# Fitting a helical minibinder to a MarR-type protein

How can a binder cover a nonpolar surface while accommodating the charges around it? This site on an HTH marR-type domain-containing protein combines methionines, valines and aromatic rings with arginines, lysines and glutamate. An 81-residue minibinder meets it with two helices. All structures and binding effects here are computational predictions, with no experimental measurement behind them.

Target sequence: MRKTVKSANPVTRNPGERNAPIPAPGEGKRGEAGHMGYLLRQAGAAQRLRMERALADLGITPPQFVVLTMLAAYPGVSGADLARLAVLTPQTVSVIVANLERAGAIERRPHPVHGRIQQIEVTGAGEALLKQCRSRVKKLEAQMTEGFTQEEEQVIRRWLARLAREDEAA

Starting binder: DDDLDDYLFALRWAEEYVLDQFRPRARARLRRIAAAGGEGVDARLRRARREIRRGKREILEFFDRMFARVEERKRAKRAAQ

Backbone model:
Amino acid sequence: MRKTVKSANPVTRNPGERNAPIPAPGEGKRGEAGHMGYLLRQAGAAQRLRMERALADLGITPPQFVVLTMLAAYPGVSGADLARLAVLTPQTVSVIVANLERAGAIERRPHPVHGRIQQIEVTGAGEALLKQCRSRVKKLEAQMTEGFTQEEEQVIRRWLARLAREDEAA
Amino acid sequence: DDDLDDYLFALRWAEEYVLDQFRPRARARLRRIAAAGGEGVDARLRRARREIRRGKREILEFFDRMFARVEERKRAKRAAQ
Repeated sequence: MRKTVKSANPVTRNPGERNAPIPAPGEGKRGEAGHMGYLLRQAGAAQRLRMERALADLGITPPQFVVLTMLAAYPGVSGADLARLAVLTPQTVSVIVANLERAGAIERRPHPVHGRIQQIEVTGAGEALLKQCRSRVKKLEAQMTEGFTQEEEQVIRRWLARLAREDEAA
Repeated sequence: DDDLDDYLFALRWAEEYVLDQFRPRARARLRRIAAAGGEGVDARLRRARREIRRGKREILEFFDRMFARVEERKRAKRAAQ
């Protein structure tokens, strides 16, 4: 176990000080020297917040983005199937669908064979919104490893995947 | 740079998001059954685990079908060029 936390700070110009400045969040004991489990929880929470904010800037929440994505990729999926497959209640799906309809991202159309049945279709505005969301999601993912070499990224991925592996044995 | 590649990426993200919602609900269900205890608890746990496995499989298969549809669009777009 490492006995000390090194807080040599290239940003500050306090040479010769034996006592390092109090580390900022993400530095020293609150950063790389912190316990791995804490670091993992902190990094996960921060990334979740970044994603929520990026989608909120486009006027959409993560569950709304998931539902809109599913509707675009599988036209005709039922509300019941949406609820089950998106792990949402039917009430929550109804609210999401209403919000997306009010925003102009989806519309209801008569079923081409069963004219009294309504089918949800993603509009041109909905597809444009999805395109913006997809670009933002991909950019945020890419930013997670900016500054790391390809080899370093593969080590990180292997470590995370190992930790996340579920033990299926009894 | 390909819009359909971004689409495939976002479908993976959506699948991961849904599974992240699914797992804690599955654990909570098993915890409630175990805490309630009583006669037949082992049978109720086994049934819940089977239902959880089936539910997870349904989610994965649904997203696999959506991936296949987007991949087909990508293939058709490439053939039209």

Each mutant carries one replacement in the binder and is compared with the parent sequence, the best design so far. A replacement is carried forward only if it ranks better.

## Along the first helix

Problem. Binder F9 lies against target V137, K138 and E141. What does the larger ring of F9W do?

Solution. Predicted binding is essentially unchanged, so F9 stays. W9 touches the same target residues, which suggests that the extra ring area finds little more to cover.

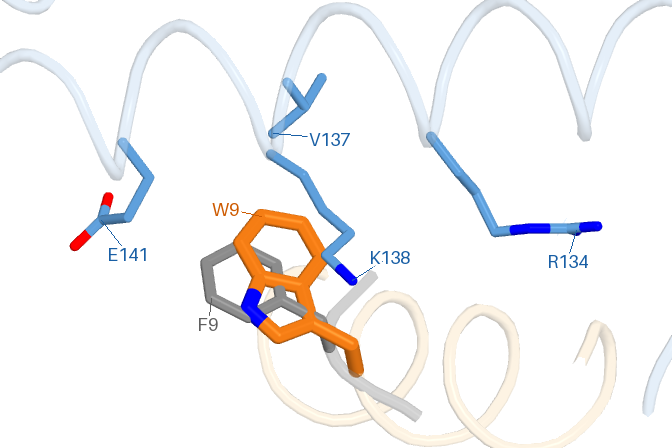
F9W, with the old side chain in gray, the new one in orange, and target R134, V137, K138 and E141 in blue. In every panel, a dashed line is a polar contact in that particular model; the description keeps to bonds found in a majority of the models.

Problem. The methyl group of binder A10 touches target R134. How does A10W fare?

Solution. This mutant ranks far worse and is dropped. W10 reaches target F65, C133 and V137 as well as R134, but binder Y7 loses its packing and backbone hydrogen bond with target A73, and binder F9 leaves target K138. The indole probably wedges the surfaces apart, making its contacts at its neighbors' expense.

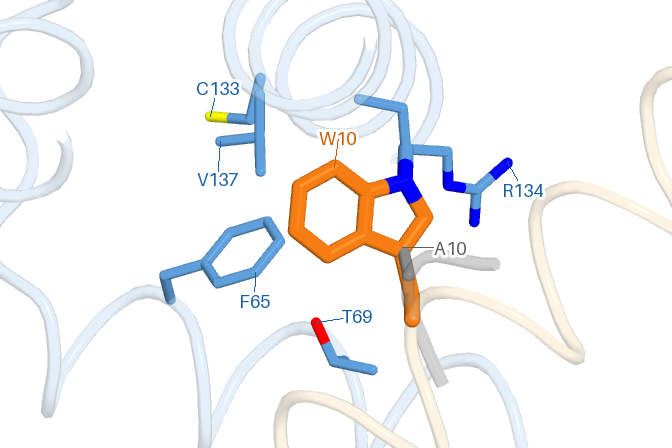
A10W among target F65, T69, C133, R134 and V137.

Problem. Binder F22 rests on target V87. What follows when F22Y adds a hydroxyl?

Solution. Predicted binding is weaker, and F22 is retained. Y22 still meets target V87, so the contacts offer no clear explanation. One possibility is that the hydroxyl gives up water without finding a partner.

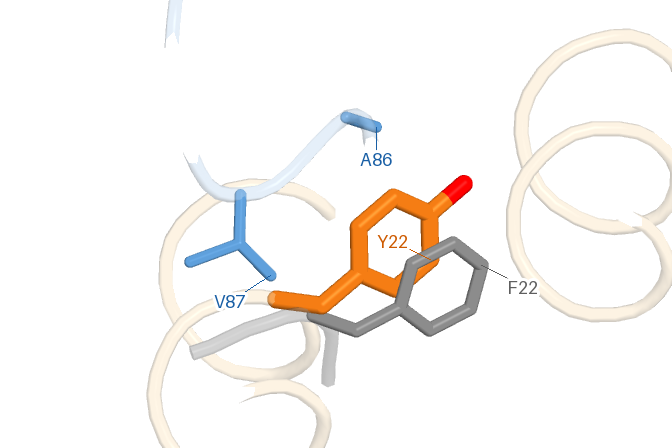
F22Y beside target A86 and V87.

## The second helix and the interface margin

Problem. Binder G55, in the second helix, has no lasting contact with the target. What is the effect of G55H?

Solution. The mutant comes out ahead in the prediction and becomes the parent sequence. H55 lies against target R84 and hydrogen-bonds to its backbone. Elsewhere, binder D3 gains a salt bridge to target K131 and binder F63 meets target M70, while binder Y7 and F62 lose their respective contacts with target A73 and V77. The likely benefit is a new anchor where glycine offers no side chain; replacing glycine may also steady the helix.

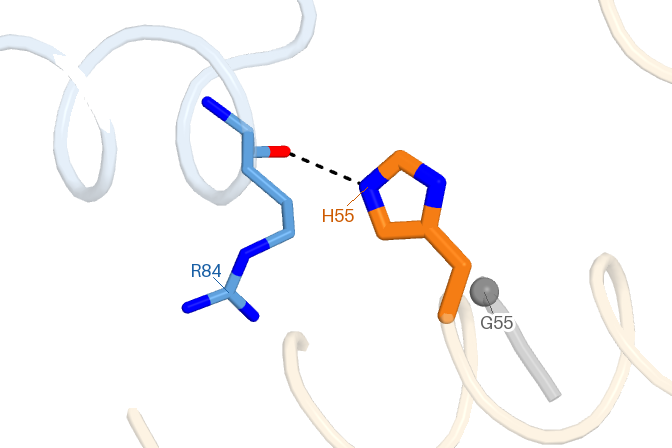
G55H next to target R84.

Problem. Binder I59 sits against target L85. How does a carboxylate, introduced by I59E, compare?

Solution. It is predicted to bind far worse, so I59 remains. E59 touches target L85 and A86 and even hydrogen-bonds to the latter's backbone. However, binder H55 loses its hold on target R84, and binder V18 leaves target A86. The new bond probably cannot repay those losses and the cost of placing a charge against nonpolar surface.

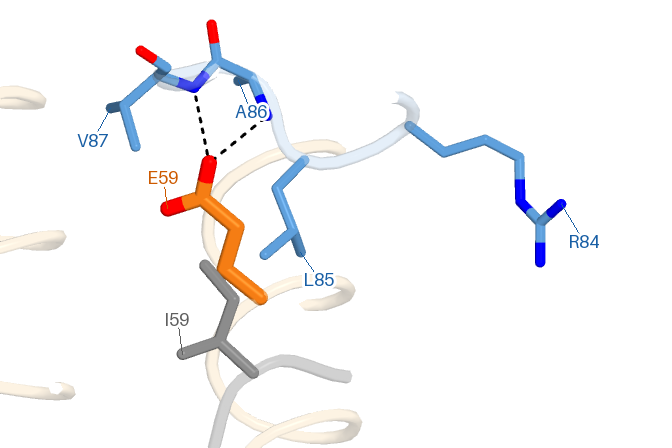
I59E with target R84, L85, A86 and V87.

Problem. Binder R23, on the first helix, makes no persistent target contact. Does the nonpolar replacement R23L change the ranking?

Solution. The ranking is about the same, and R23 stays. L23 does not engage the target either, which probably explains why removing the charge matters so little.

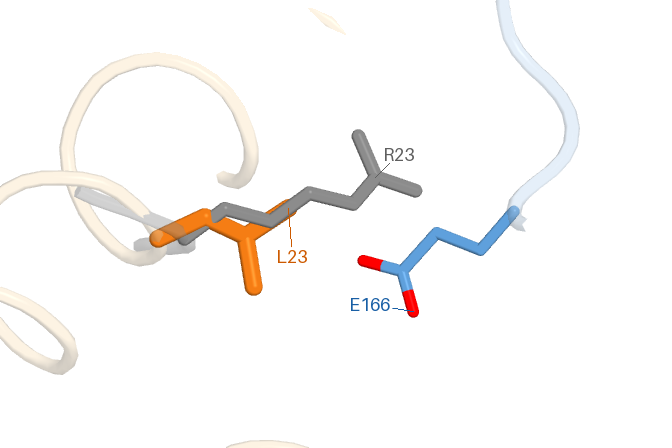
R23L shown with target E166.

Problem. Binder M66 contacts target A73 and Y74. What happens when M66F puts a ring there?

Solution. Predicted binding is much weaker, and the mutant is discarded. F66 keeps those partners, but the first helix's contacts shift. Binder D3 loses its salt bridge to target K131, binder W13 trades target V137 for P62, and binder Y17 gains target P63. A rigid ring may alter how the whole binder sits, where flexible methionine can adapt.

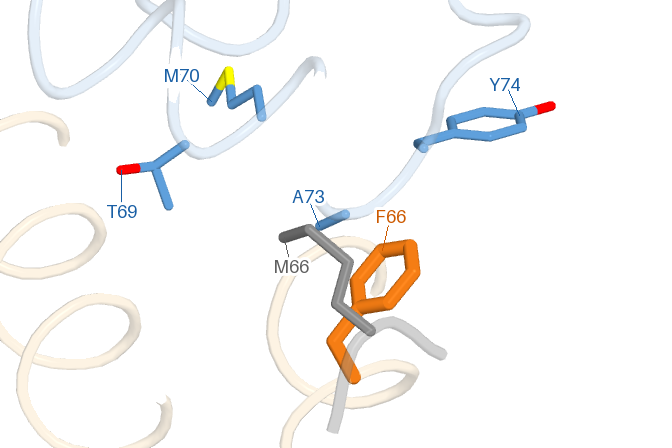
M66F among target T69, M70, A73 and Y74.

Problem. Binder R23 still lacks a regular target partner. What does the branched side chain of R23I bring?

Solution. The mutant comes out level in the prediction and is not kept. I23 finds no lasting contact, and the rest of the interface is unchanged.

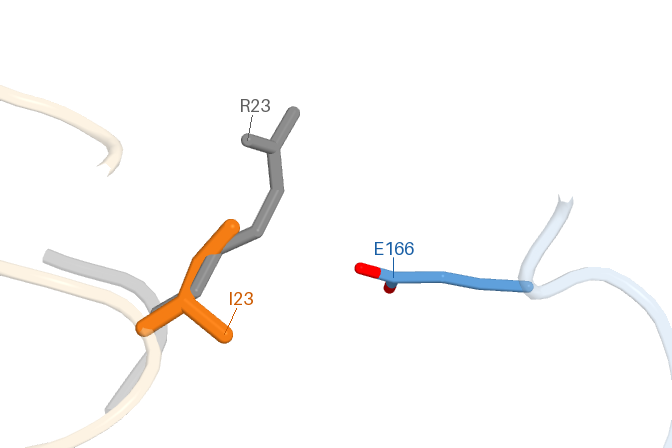
R23I shown with target E166.

## Charged and nonpolar neighbors of the first helix

Problem. Binder D6 touches target R134 and forms a salt bridge with target K138. How does the neutral amide of D6Q perform?

Solution. It is predicted to bind about equally well, leaving D6 in place. Q6 gives up the salt bridge but lies along target R134, S135 and K138. Either this packing compensates, or the bridge is worth little in competition with water.

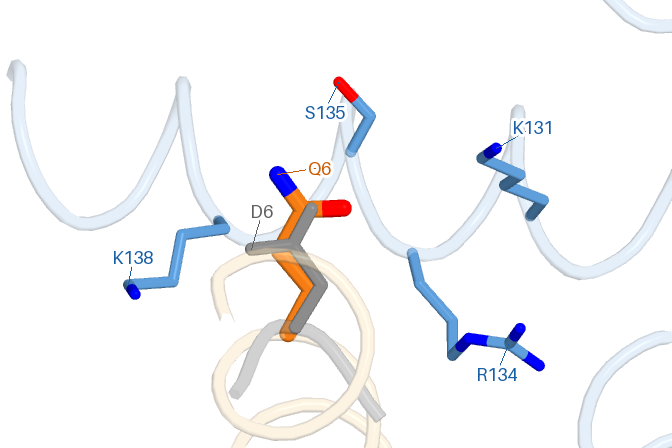
D6Q near target K131, R134, S135 and K138.

Problem. In the parent sequence, binder Y7 leans on target R134. What results when Y7L removes the aromatic ring?

Solution. There is no clear change in rank, so the replacement is set aside. L7 only grazes target T69, A72, A73 and R134, while binder L11 gains contact with target T69 and A73. Packing by this neighbor may offset a looser fit at position 7.

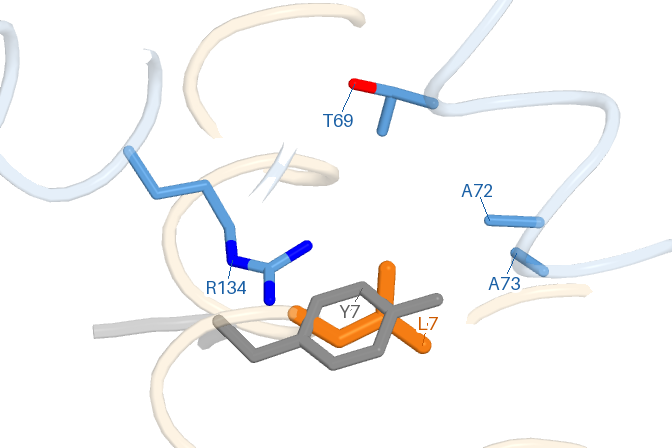
Y7L with target T69, A72, A73 and R134.

Problem. Binder F9 spans target V137, K138 and E141. How does aliphatic F9L compare?

Solution. The two rank about equally, and F9 remains. L9 keeps the same partners, suggesting that they do not require a ring. Among other shifts, binder E16 gains a salt bridge with target R48, while binder W13 loses target V137.

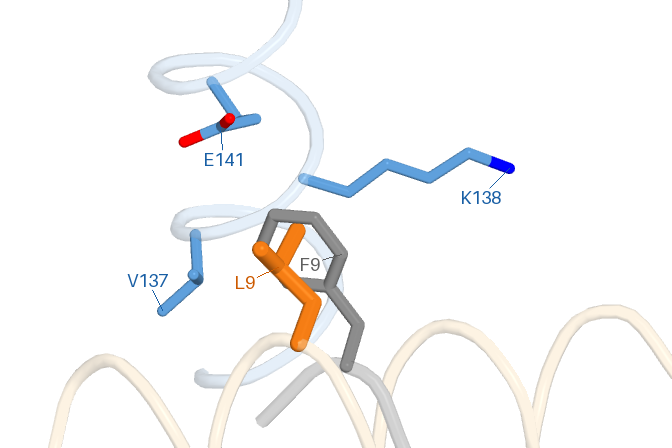
F9L beside target V137, K138 and E141.

Problem. Binder Q21 touches target V87. What does a negative charge do in Q21E?

Solution. Predicted binding stays much the same, and Q21 is retained. E21 still touches target V87 and adds a salt bridge to target R48, while binder D3 switches its bridge from target K131 to R134. The new attraction may only just cover the cost of pulling water from the charges.

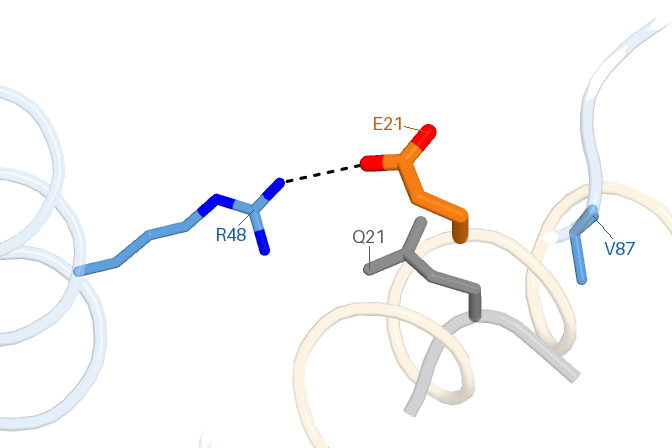
Q21E with target R48 and V87.

Problem. Binder R23 has no settled contact across the interface. How does R23M, long and flexible but uncharged, fare?

Solution. It ranks alongside the parent sequence, which is kept. Like leucine and isoleucine, M23 finds no steady partner, so this position appears to lie outside the working interface.

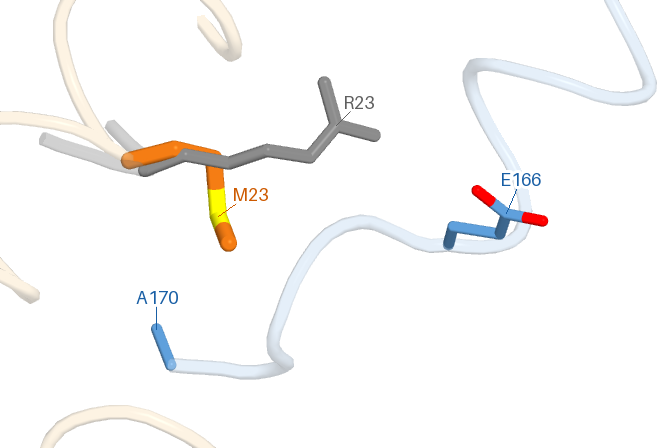
R23M shown with target E166 and A170.

Problem. Binder V18 meets target A86. What comes of the extra carbon in V18L?

Solution. The prediction is effectively a tie, and V18 stays. L18 reaches target V66 as well as A86, and binder A14 also meets target V66, but binder F63 loses target M70. The gains and the loss may cancel.

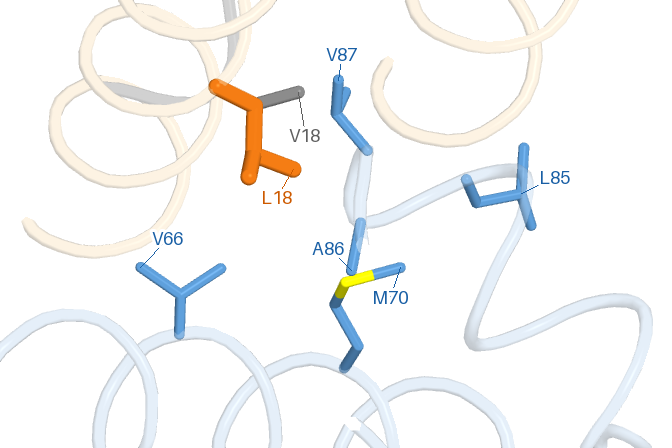
V18L among target V66, M70, L85, A86 and V87.

Problem. Binder A10 abuts target R134. What happens when A10S adds a hydroxyl?

Solution. Predicted binding is about the same, so A10 remains. S10 keeps the contact, and binder Y7 regains its packing and backbone hydrogen bond with target A73. Taken with A10W, this suggests that small size matters more here than strict hydrophobicity.

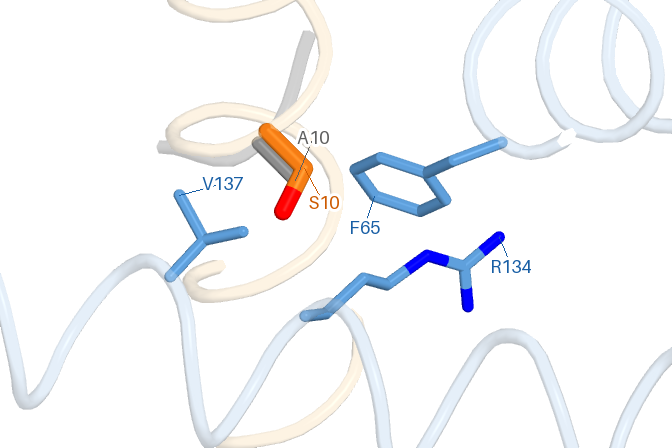
A10S near target F65, R134 and V137.

Problem. Binder F9 covers target V137, K138 and E141. What is the result of trimming it to a methyl group with F9A?

Solution. The rank hardly moves, and the parent sequence stands. A9 merely brushes target V137, while binder D6 and W13 pick up packing with target K138 and P62, respectively. Since tryptophan, leucine and alanine all match phenylalanine, position 9 probably contributes little.

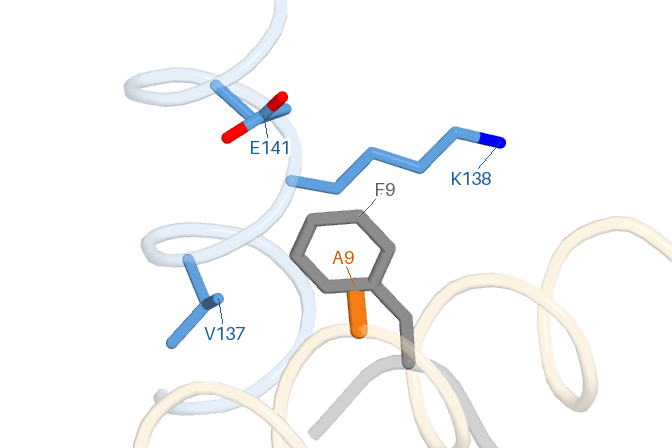
F9A with target V137, K138 and E141.

Problem. Binder Y7 rests against target R134. How does Y7F, which keeps the ring and removes the hydroxyl, compare?

Solution. Predicted binding is stronger, and this mutant becomes the parent sequence. F7 contacts target A72 and A73 as well as R134. Binder A14, F62 and M66 also gain target V66, V77 and M70, respectively. A plain aromatic ring probably suits the alanine methyl groups better than tyrosine does, while covering surface that leucine only skims.

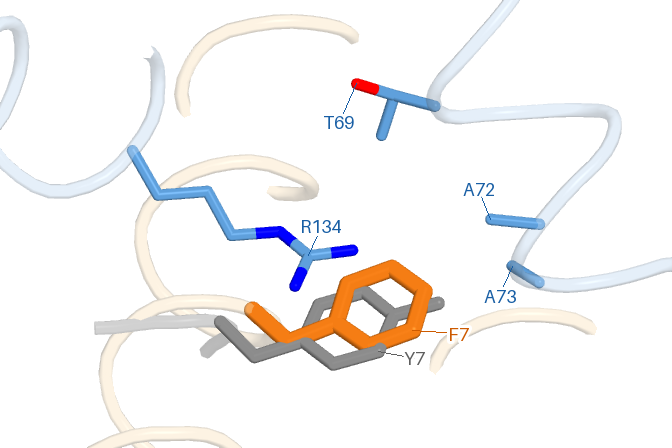
Y7F among target T69, A72, A73 and R134.

Problem. Binder Y17 lies over target P62, P63 and V66. What does the same hydroxyl removal do in Y17F?

Solution. The mutant comes out even in the prediction, and Y17 is kept. F17 has the same partners, suggesting that the ring does the packing and the hydroxyl neither helps nor hinders.

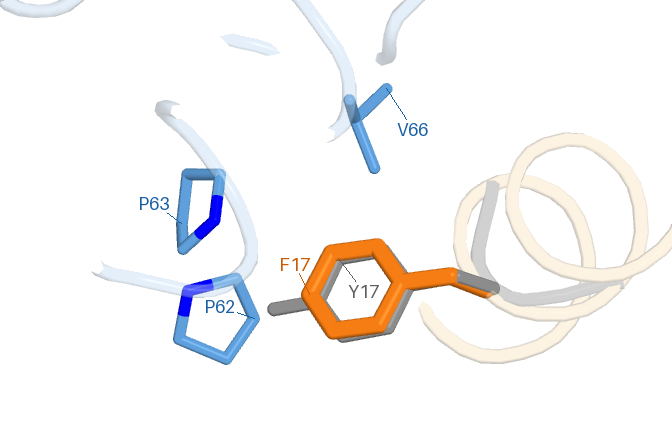
Y17F beside target P62, P63 and V66.

## The interface as a whole

The best design carries G55H and Y7F. It ranks better than the starting binder, and its interface is predicted with confidence.

Final binder: DDDLDDFLFALRWAEEYVLDQFRPRARARLRRIAAAGGEGVDARLRRARREIRRHKREILEFFDRMFARVEERKRAKRAAQ

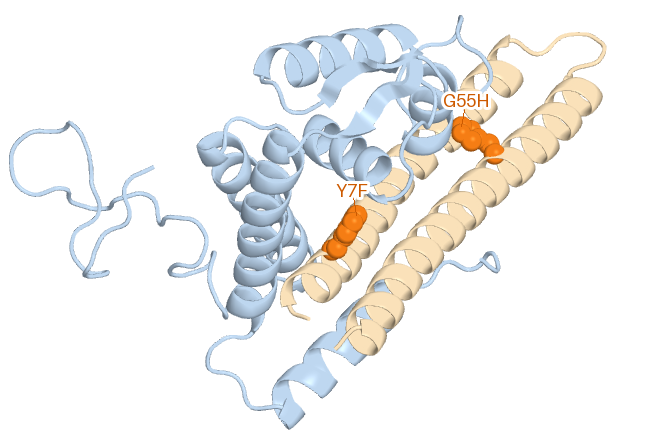
The final complex, with the target in pale blue, the binder in pale orange, and the side chains changed by Y7F and G55H as orange spheres.

On the first helix, the predictions favor phenylalanine at binder position 7, against target A72, A73 and R134, and a small residue at position 10. They prefer phenylalanine to tyrosine at position 22 but accept either at 17. On the second helix, they favor histidine at 55 to reach the backbone of target R84, nonpolar isoleucine at 59 against target L85, and flexible methionine at 66 beside target M70, A73 and Y74.

Binder W13, on target M51, F65 and V137, and binder F62, on target M70, Y74, V77 and L85, also look central to the modelled interface, although no mutant tests them. Binder positions 6, 9, 18, 21 and 23 tolerate the replacements tried, and an added contact or salt bridge does not by itself improve predicted binding.

The predictions argue most strongly against bulk at binder position 10, a negative charge at 59 and a rigid ring at 66. Each keeps or adds local contacts while costing others elsewhere, so the favored side chain is one that fits its own patch and leaves both helices well seated.